The target was the DNA mismatch repair protein MutS from Verrucomicrobiaceae, possibly a single domain of it: MDDEEPVEILIRDEIDLHTFRPNEIGELLPEYFHACREKGILAVRVIHGKGTGTLREGVVRLLDKLPEVESYQAAGAGSGGWGATWVYLAPL

The starting binder was a nanobody (VHH): QVQLVESGGGLVQAGGSLRLSCVVSGSGFLVATFGWYRQAPGKQRELVAAIDFLRNTKYVDSVKGRFTISKDNAKKTVYLQMNSLKPEDTADYFCNLDGYSEDTRNVWGQGTQVTVSS

Co-folded model of the target and the binder:
């Protein structure tokens, strides 16, 4: 059994933005959402954290501009304790 | 649209080092898997190393401990650091991008030659 197969489960129903630089997010999310749509994944939890809200605000501004985004809402109704946003995508 | 340009190949003595670069132009760098492949004369092209967008890496056994794949998202560049080179490493080295869009699916560069002399 070869554990080094090229395909891992890299594209799933969530993405944690903390491992990326803030200036990468604007290019990252459209690319990731496209990959999700290719796999038929149309509900994606974007993890941005609770902090000061700066990253969340940037993400929300981006989501408002992306035509592939049908809607989004804070995880846990009213921005609960998780620091994440659910994003709902149009199919390809 | 998406183009890969390799550089950094050349002639080097056995035991030496080279660093290959693969510069990507166009979109699709961030959410993609990159591979370095090599092809010696008369041989099939083989995977040498791969890196995904979360920076998980793979290596063929013959290069483990000697070669390191890495990437710089800001420069849109993928590297292959090759140390302790052997004559058996002589080959054309190719960068491969495998993304999730029609334009980024299985894209290849033109290659860069590495020659390791005894």
């Amino acid at each position: 059994m070869d554990d080094e197969e090229p395909v891992e489960i890299l594209i799933r129903d969530e993405i944690d933005l903390h491992t990326f630089r803030p200036n990468e997010i604007g290019e990252l999310l459209p690319e990731y959402f496209h990959a999700c749509r290719e796999k038929g994944i149309l509900a994606v939890r974007v993890i941005h954290g609770k902090g000061t809200g700066t990253l969340r605000e940037g993400v929300v501004r981006l989501l408002d501009k992306l035509p592939e985004v049908e809607s989004y809402q804070a995880a846990g109704a009213g921005s609960g304790g998780w620091g994440a946003t659910w994003v709902y995508l149009a199919p390809l | 649209q998406v183009q890969l340009v390799e550089s950094g190949g050349g002639l080097v003595q056995a035991g030496g080092s080279l660093r290959l670069s693969c510069v990507v132009s166009g979109s699709g760098f961030l959410v993609a898997t990159f591979g370095w492949y090599r092809q010696a004369p008369g041989k099939q092209r083989e995977l040498v190393a791969a890196i995904d967008f979360l920076r998980n890496t793979k290596y063929v056994d013959s290069v483990k401990g000697r070669f390191t794949i890495s990437k710089d998202n800001a420069k849109k560049t993928v590297y292959l650091q090759m140390n302790s080179l052997k004559p058996e490493d002589t080959a054309d080295y190719f960068c491969n991008l495998d993304g999730y869009s029609e334009d980024t699916r299985n894209v290849w560069g033109q290659g860069t030659q590495v020659t390791v002399s005894s």

The site comprised the target's helical residues E24, E27, L28, E31, Y32, H34, A35, E38 and K39, strand residue I15, and loop residues E8, L10, I11 and F20. Numbering is sequential along each chain and follows no antibody scheme. All structures, and all judgments of whether binding rose, fell or held, were computed rather than measured. Each trial modified the template, meaning the best design so far, and was compared with it.

## Trial 1: T33V

The CDR1 replacement T33V gave a much poorer predicted binder. T33 had only grazed target L10, and the variant could not be placed reliably on the target. So slight a contact did not explain the loss, although the hydroxyl may have supported the binder's own structure.

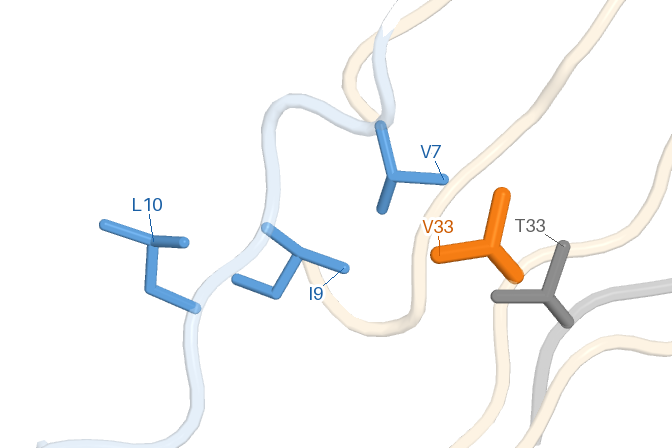
T33V near target V7, I9 and L10, with the old side chain gray, the new one orange and target residues blue. Only one of the repeated predictions is pictured each time, with dashes for its possible hydrogen bonds; some don't hold up in repeat predictions, and the text doesn't count them.

## Trial 2: L30A and L54Y

Together, L30A in CDR1 and L54Y in CDR2 were predicted to destabilize the complex severely. L30 had packed against target E27 and L28, and L54 against target L10. No dependable pose remained, and either alanine's lost reach or tyrosine's added bulk could have been responsible.

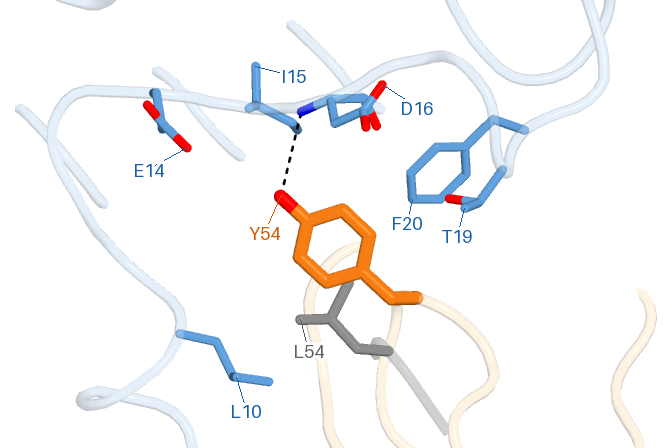
L54Y beside target L10, I15 and F20.

## Trial 3: L30A and V31K

Pairing L30A with V31K produced a far poorer predicted binder, with no credible binding mode. Binder V31 had lain against target E31 and Y32. Lysine might complement a glutamate, but its charge is costly to bury; its effect could not be separated from that of L30A.

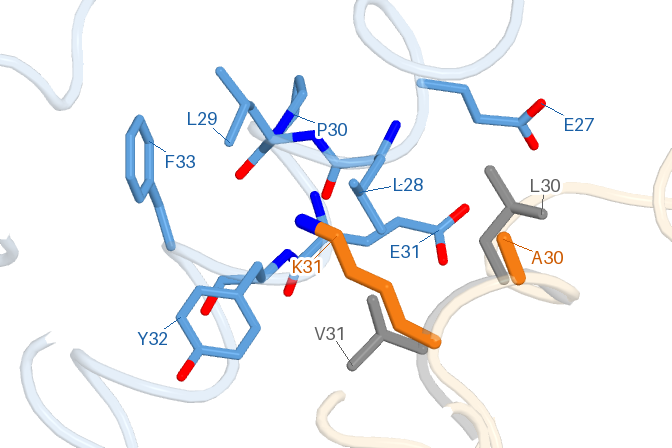
V31K and L30A, laid onto the template's pose, near target E27, L28, E31 and Y32.

## Trial 4: Y100R

In CDR3, Y100R was predicted to destabilize the complex greatly. The tyrosine had covered target I11, A35 and K39, whereas the variant's placement was uncertain. Arginine probably suited the nonpolar surface poorly and may have been repelled by K39.

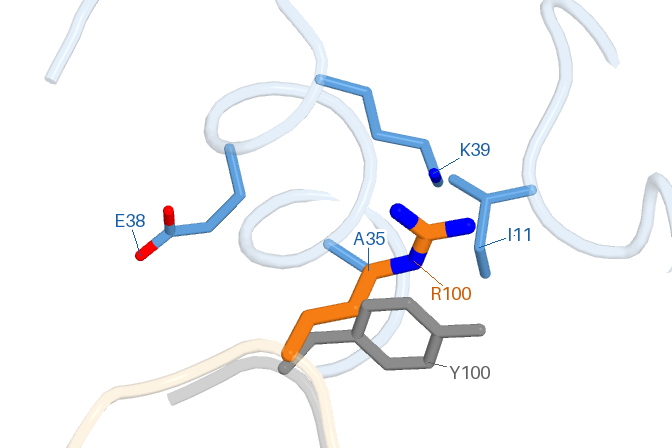
Y100R, laid onto the template's pose, near target I11, A35, E38 and K39.

## Trial 5: L30R

L30R yielded a much poorer predicted binder. Leucine's packing on target E27 and L28 gave way to an unresolved pose. Despite the surrounding glutamates, this position appeared to need hydrophobic contact more than positive charge.

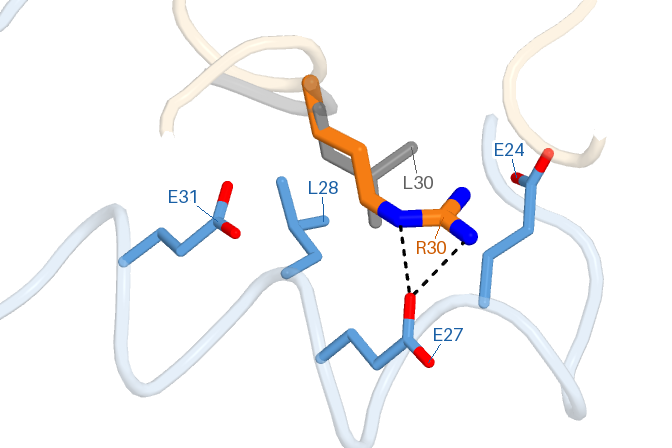
L30R among target E24, E27, L28 and E31.

## Trial 6: V31F

With V31F, the complex was predicted to be strongly destabilized, and no reliable pose emerged. Valine had packed on target E31 and Y32 while its backbone hydrogen-bonded to E31. A ring may have been too large for so close an approach.

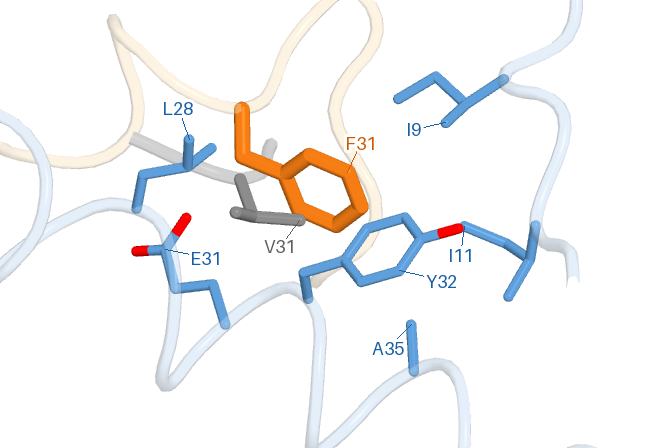
V31F near target I11, L28, E31 and Y32.

## Trial 7: L30F and S101M

Combining L30F with S101M in CDR3 gave a much better predicted binder, which became the template. F30 kept leucine's contacts, including the backbone hydrogen bond to target E31, and extended its packing to target E24 and E31. M101 packed against target H34, which serine had merely brushed. Both larger nonpolar side chains plausibly buried more surface, but this trial could not apportion the gain.

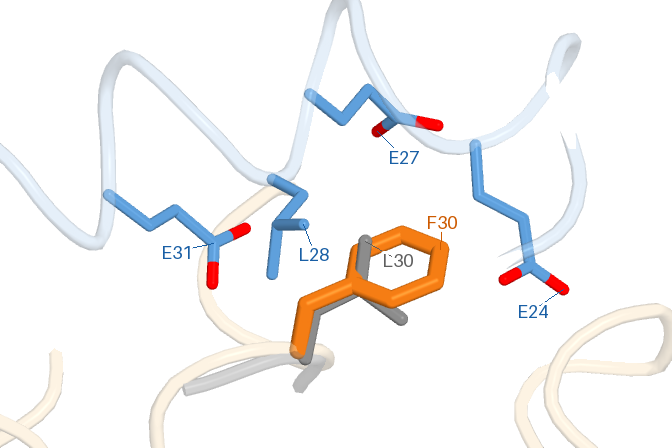
L30F beside target E24, E27, L28 and E31.

## Trial 8: G28R

The CDR1 replacement G28R was predicted to destabilize the complex markedly. Glycine's backbone had hydrogen-bonded to target E31, and the variant lacked a trustworthy pose. Adding a side chain may have crowded the helix or disfavored a loop conformation that glycine allowed.

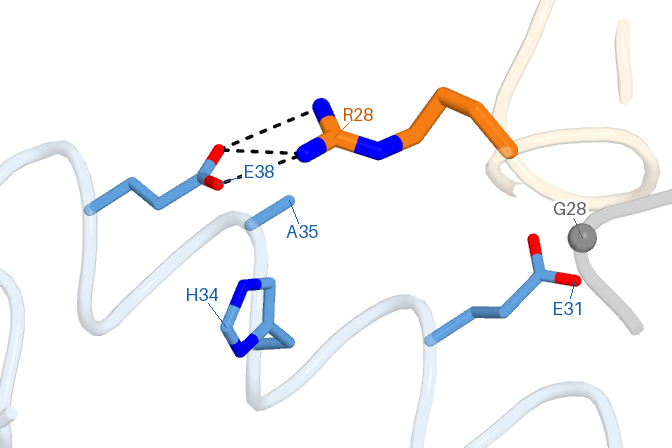
G28R near target E31, H34, A35 and E38.

## Trial 9: R55G and M101S

R55G in CDR2, together with the reversion M101S, made a poorer predicted binder. Neither residue at binder position 55 touched the target consistently. S101 only skimmed target H34, A35 and E38, where methionine had packed on H34. This suggested a role for M101, although glycine could also have loosened CDR2.

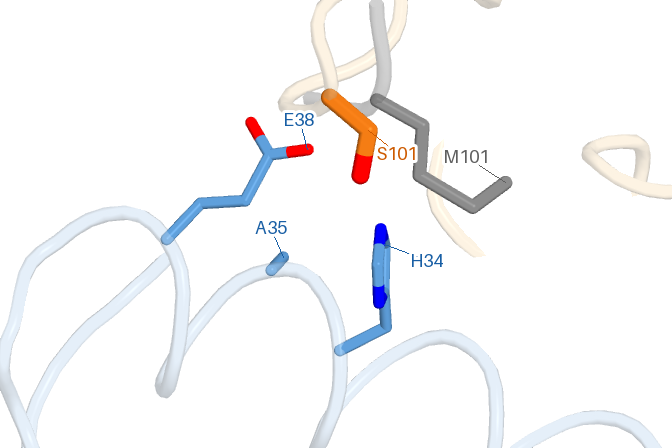
M101S near target H34, A35 and E38, with the template laid onto the variant's pose.

## Trial 10: F29N

F29N in CDR1 was predicted to stabilize the complex substantially and was carried into the template. Phenylalanine had scarcely met target E31, and asparagine made similarly faint contact with E27 and E31. Elsewhere, binder F30 gained packing on target F20 while losing it on E31, and binder F53 reached target L28. The benefit was therefore probably indirect, with the loops settling better against the hydrophobic surface.

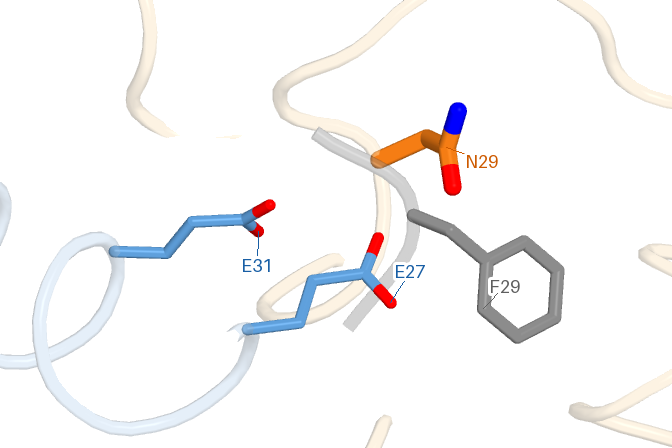
F29N beside target E27 and E31.

## Trial 11: V31L

V31L resulted in a far poorer predicted binder. Valine's fit against target E31 and Y32 was replaced by no convincing pose. Leucine is also aliphatic, so this result and V31F pointed to a restriction on size or shape.

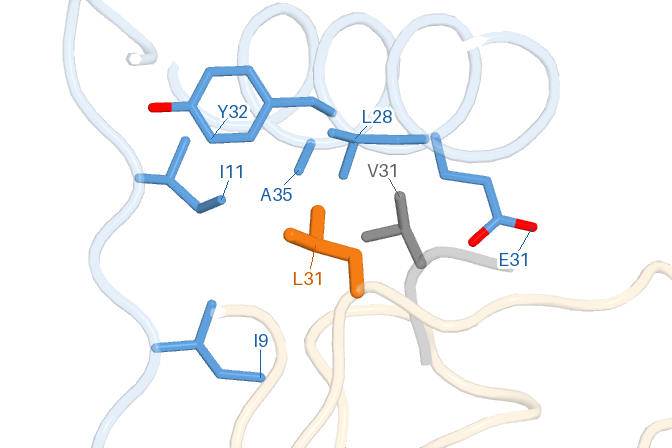
V31L near target I11, L28, E31 and Y32.

## Trial 12: V31N and M101N

Introducing V31N and M101N together was predicted to destabilize the complex severely, leaving the pose undetermined. Polar amides replaced the nonpolar groups that had packed on target E31 and Y32, and on H34, respectively. Burying either amide could have been unfavorable.

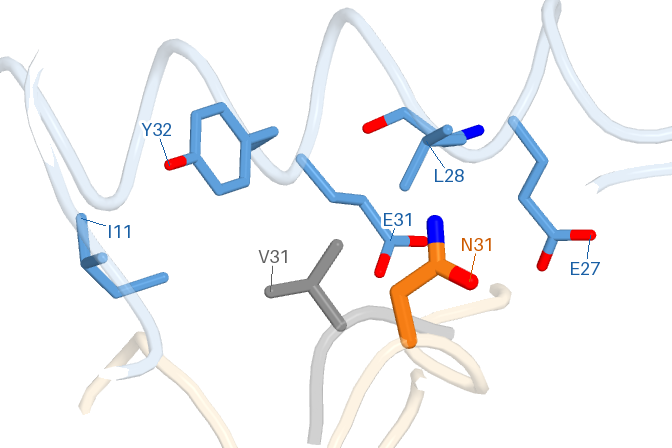
V31N, laid onto the template's pose, near target L28, E31 and Y32.

## Trial 13: N56I

The CDR2 replacement N56I left predicted binding essentially unchanged, and the template was retained. Asparagine had marginal contact with target E8 and L10, and isoleucine had no persistent contact. Added hydrophobicity apparently offered little at this peripheral position.

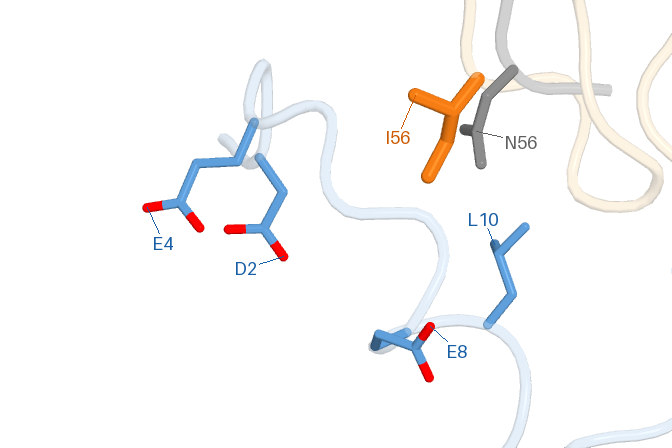
N56I near target E4, E8 and L10.

## Trial 14: R105T

R105T in CDR3 gave a much poorer predicted binder. Arginine had formed a salt bridge with target E38; the short, neutral threonine held no lasting contact, and the pose shifted. The ion pair probably helped to orient the binder.

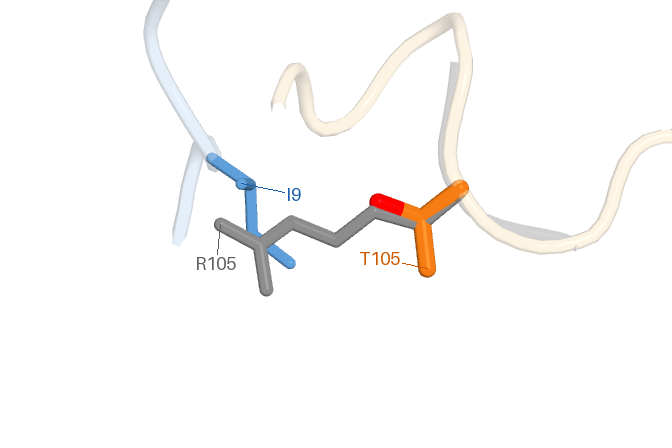
R105T with target I9, the template laid onto the variant's pose.

## Trial 15: N29I and F53R

The combination of N29I with F53R in CDR2 was predicted to destabilize the complex greatly, and no reliable pose was found. N29 had only lightly touched the target, whereas F53 had nestled among target L10, I11, F20, L28 and Y32. A charge in that hydrophobic cluster was the likelier cause, although N29I could have undone the benefit of asparagine.

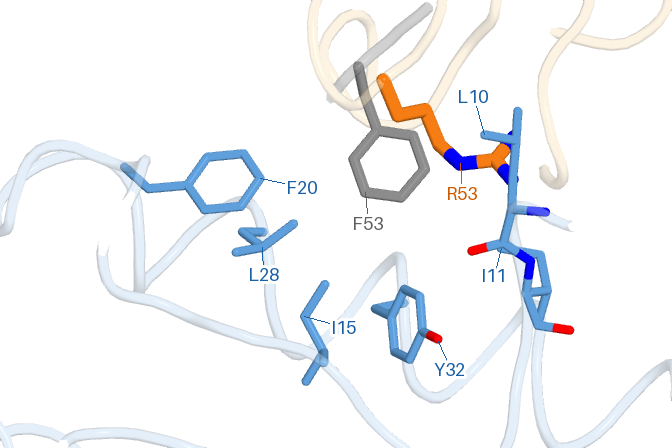
F53R, laid onto the template's pose, among target L10, I11, F20, L28 and Y32.

## Trial 16: F53I

F53I likewise produced a far poorer predicted binder without a dependable pose. Hydrophobicity alone thus seemed insufficient: branched isoleucine probably could not span the target surface from L10 to Y32 as the flat ring had.

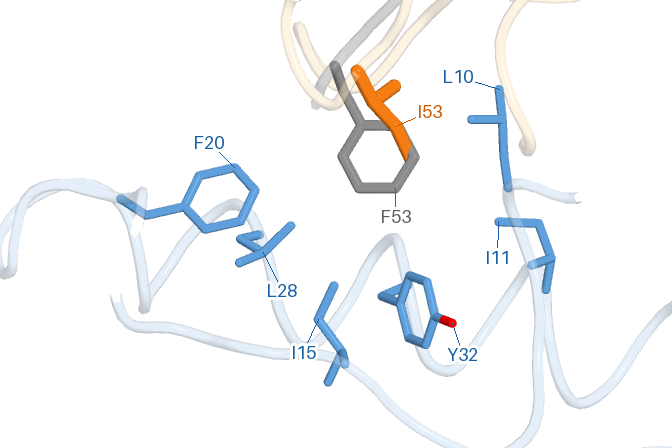
F53I, laid onto the template's pose, among target L10, I11, F20, L28 and Y32.

## Trial 17: L54W

L54W was predicted to destabilize the complex considerably. Leucine had packed on target L10 and F20; tryptophan kept F20 but exchanged L10 for I9 and I15. Its bulk presumably forced a worse fit despite the new contacts.

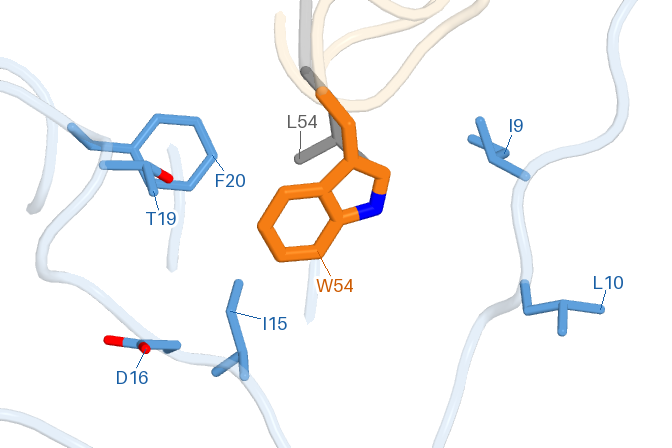
L54W among target I9, L10, I15 and F20.

## Trial 18: F30L

The reversion F30L made a much poorer predicted binder. Leucine retained packing on target E27 and L28 and the backbone hydrogen bond to E31, but lost F20 and E24. The pose shifted, separating binder F53 from target L28 and binder L54 from target L10. This single replacement isolated the ring's value, suggesting that it also supported the CDR2 contacts.

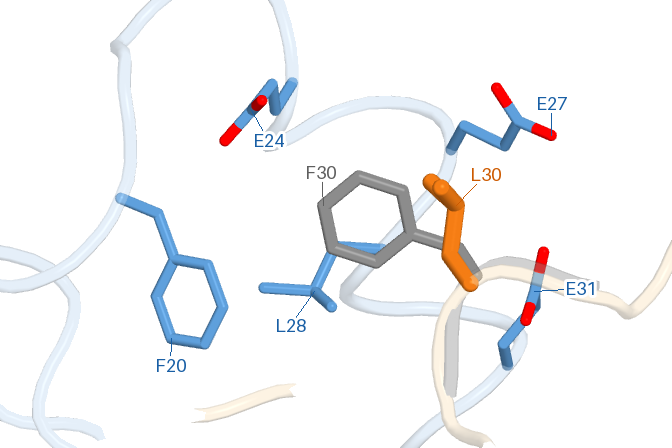
F30L beside target F20, E24, E27, L28 and E31.

## The final design

The best design carried F29N, L30F and S101M. It had a confidently modelled interface and was a far better predicted binder than the starting nanobody: QVQLVESGGGLVQAGGSLRLSCVVSGSGNFVATFGWYRQAPGKQRELVAAIDFLRNTKYVDSVKGRFTISKDNAKKTVYLQMNSLKPEDTADYFCNLDGYMEDTRNVWGQGTQVTVSS

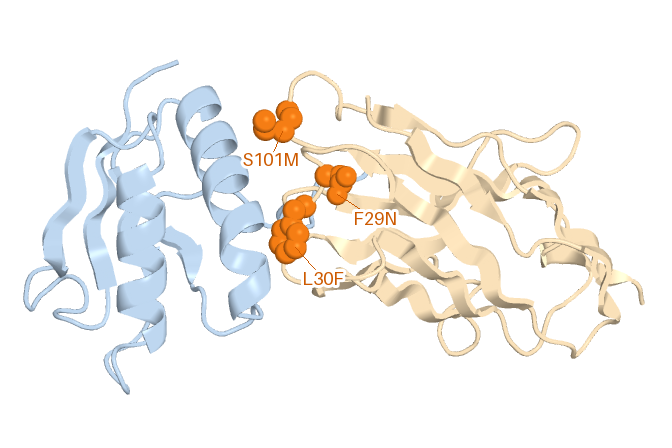
The final complex, with the target pale blue, the binder pale orange and side chains that differ from the start as orange spheres.

The predictions favored a closely fitted hydrophobic center. Binder positions 30 and 53 did best with phenylalanine, both meeting target F20 and L28. Compact V31 suited target E31 and Y32, L54 suited target L10 and F20, and aromatic Y100 covered target I11 and A35. Methionine at binder position 101 appeared useful against target H34, though it was never tested alone.

Around this center, the favored design bonded to the target's glutamates: the backbones of binder G28, F30 and V31 to E31, R105 to E38, and framework N73 and K76, neither of which was varied, to E24 and E27, respectively. Asparagine was preferred to phenylalanine at binder position 29, and threonine to valine at 33. The predictions argued against enlarging binder positions 31 and 54, losing the rings at 30 and 53, removing R105, or placing arginine at 28, 30 or 100 merely because the target surface was acidic.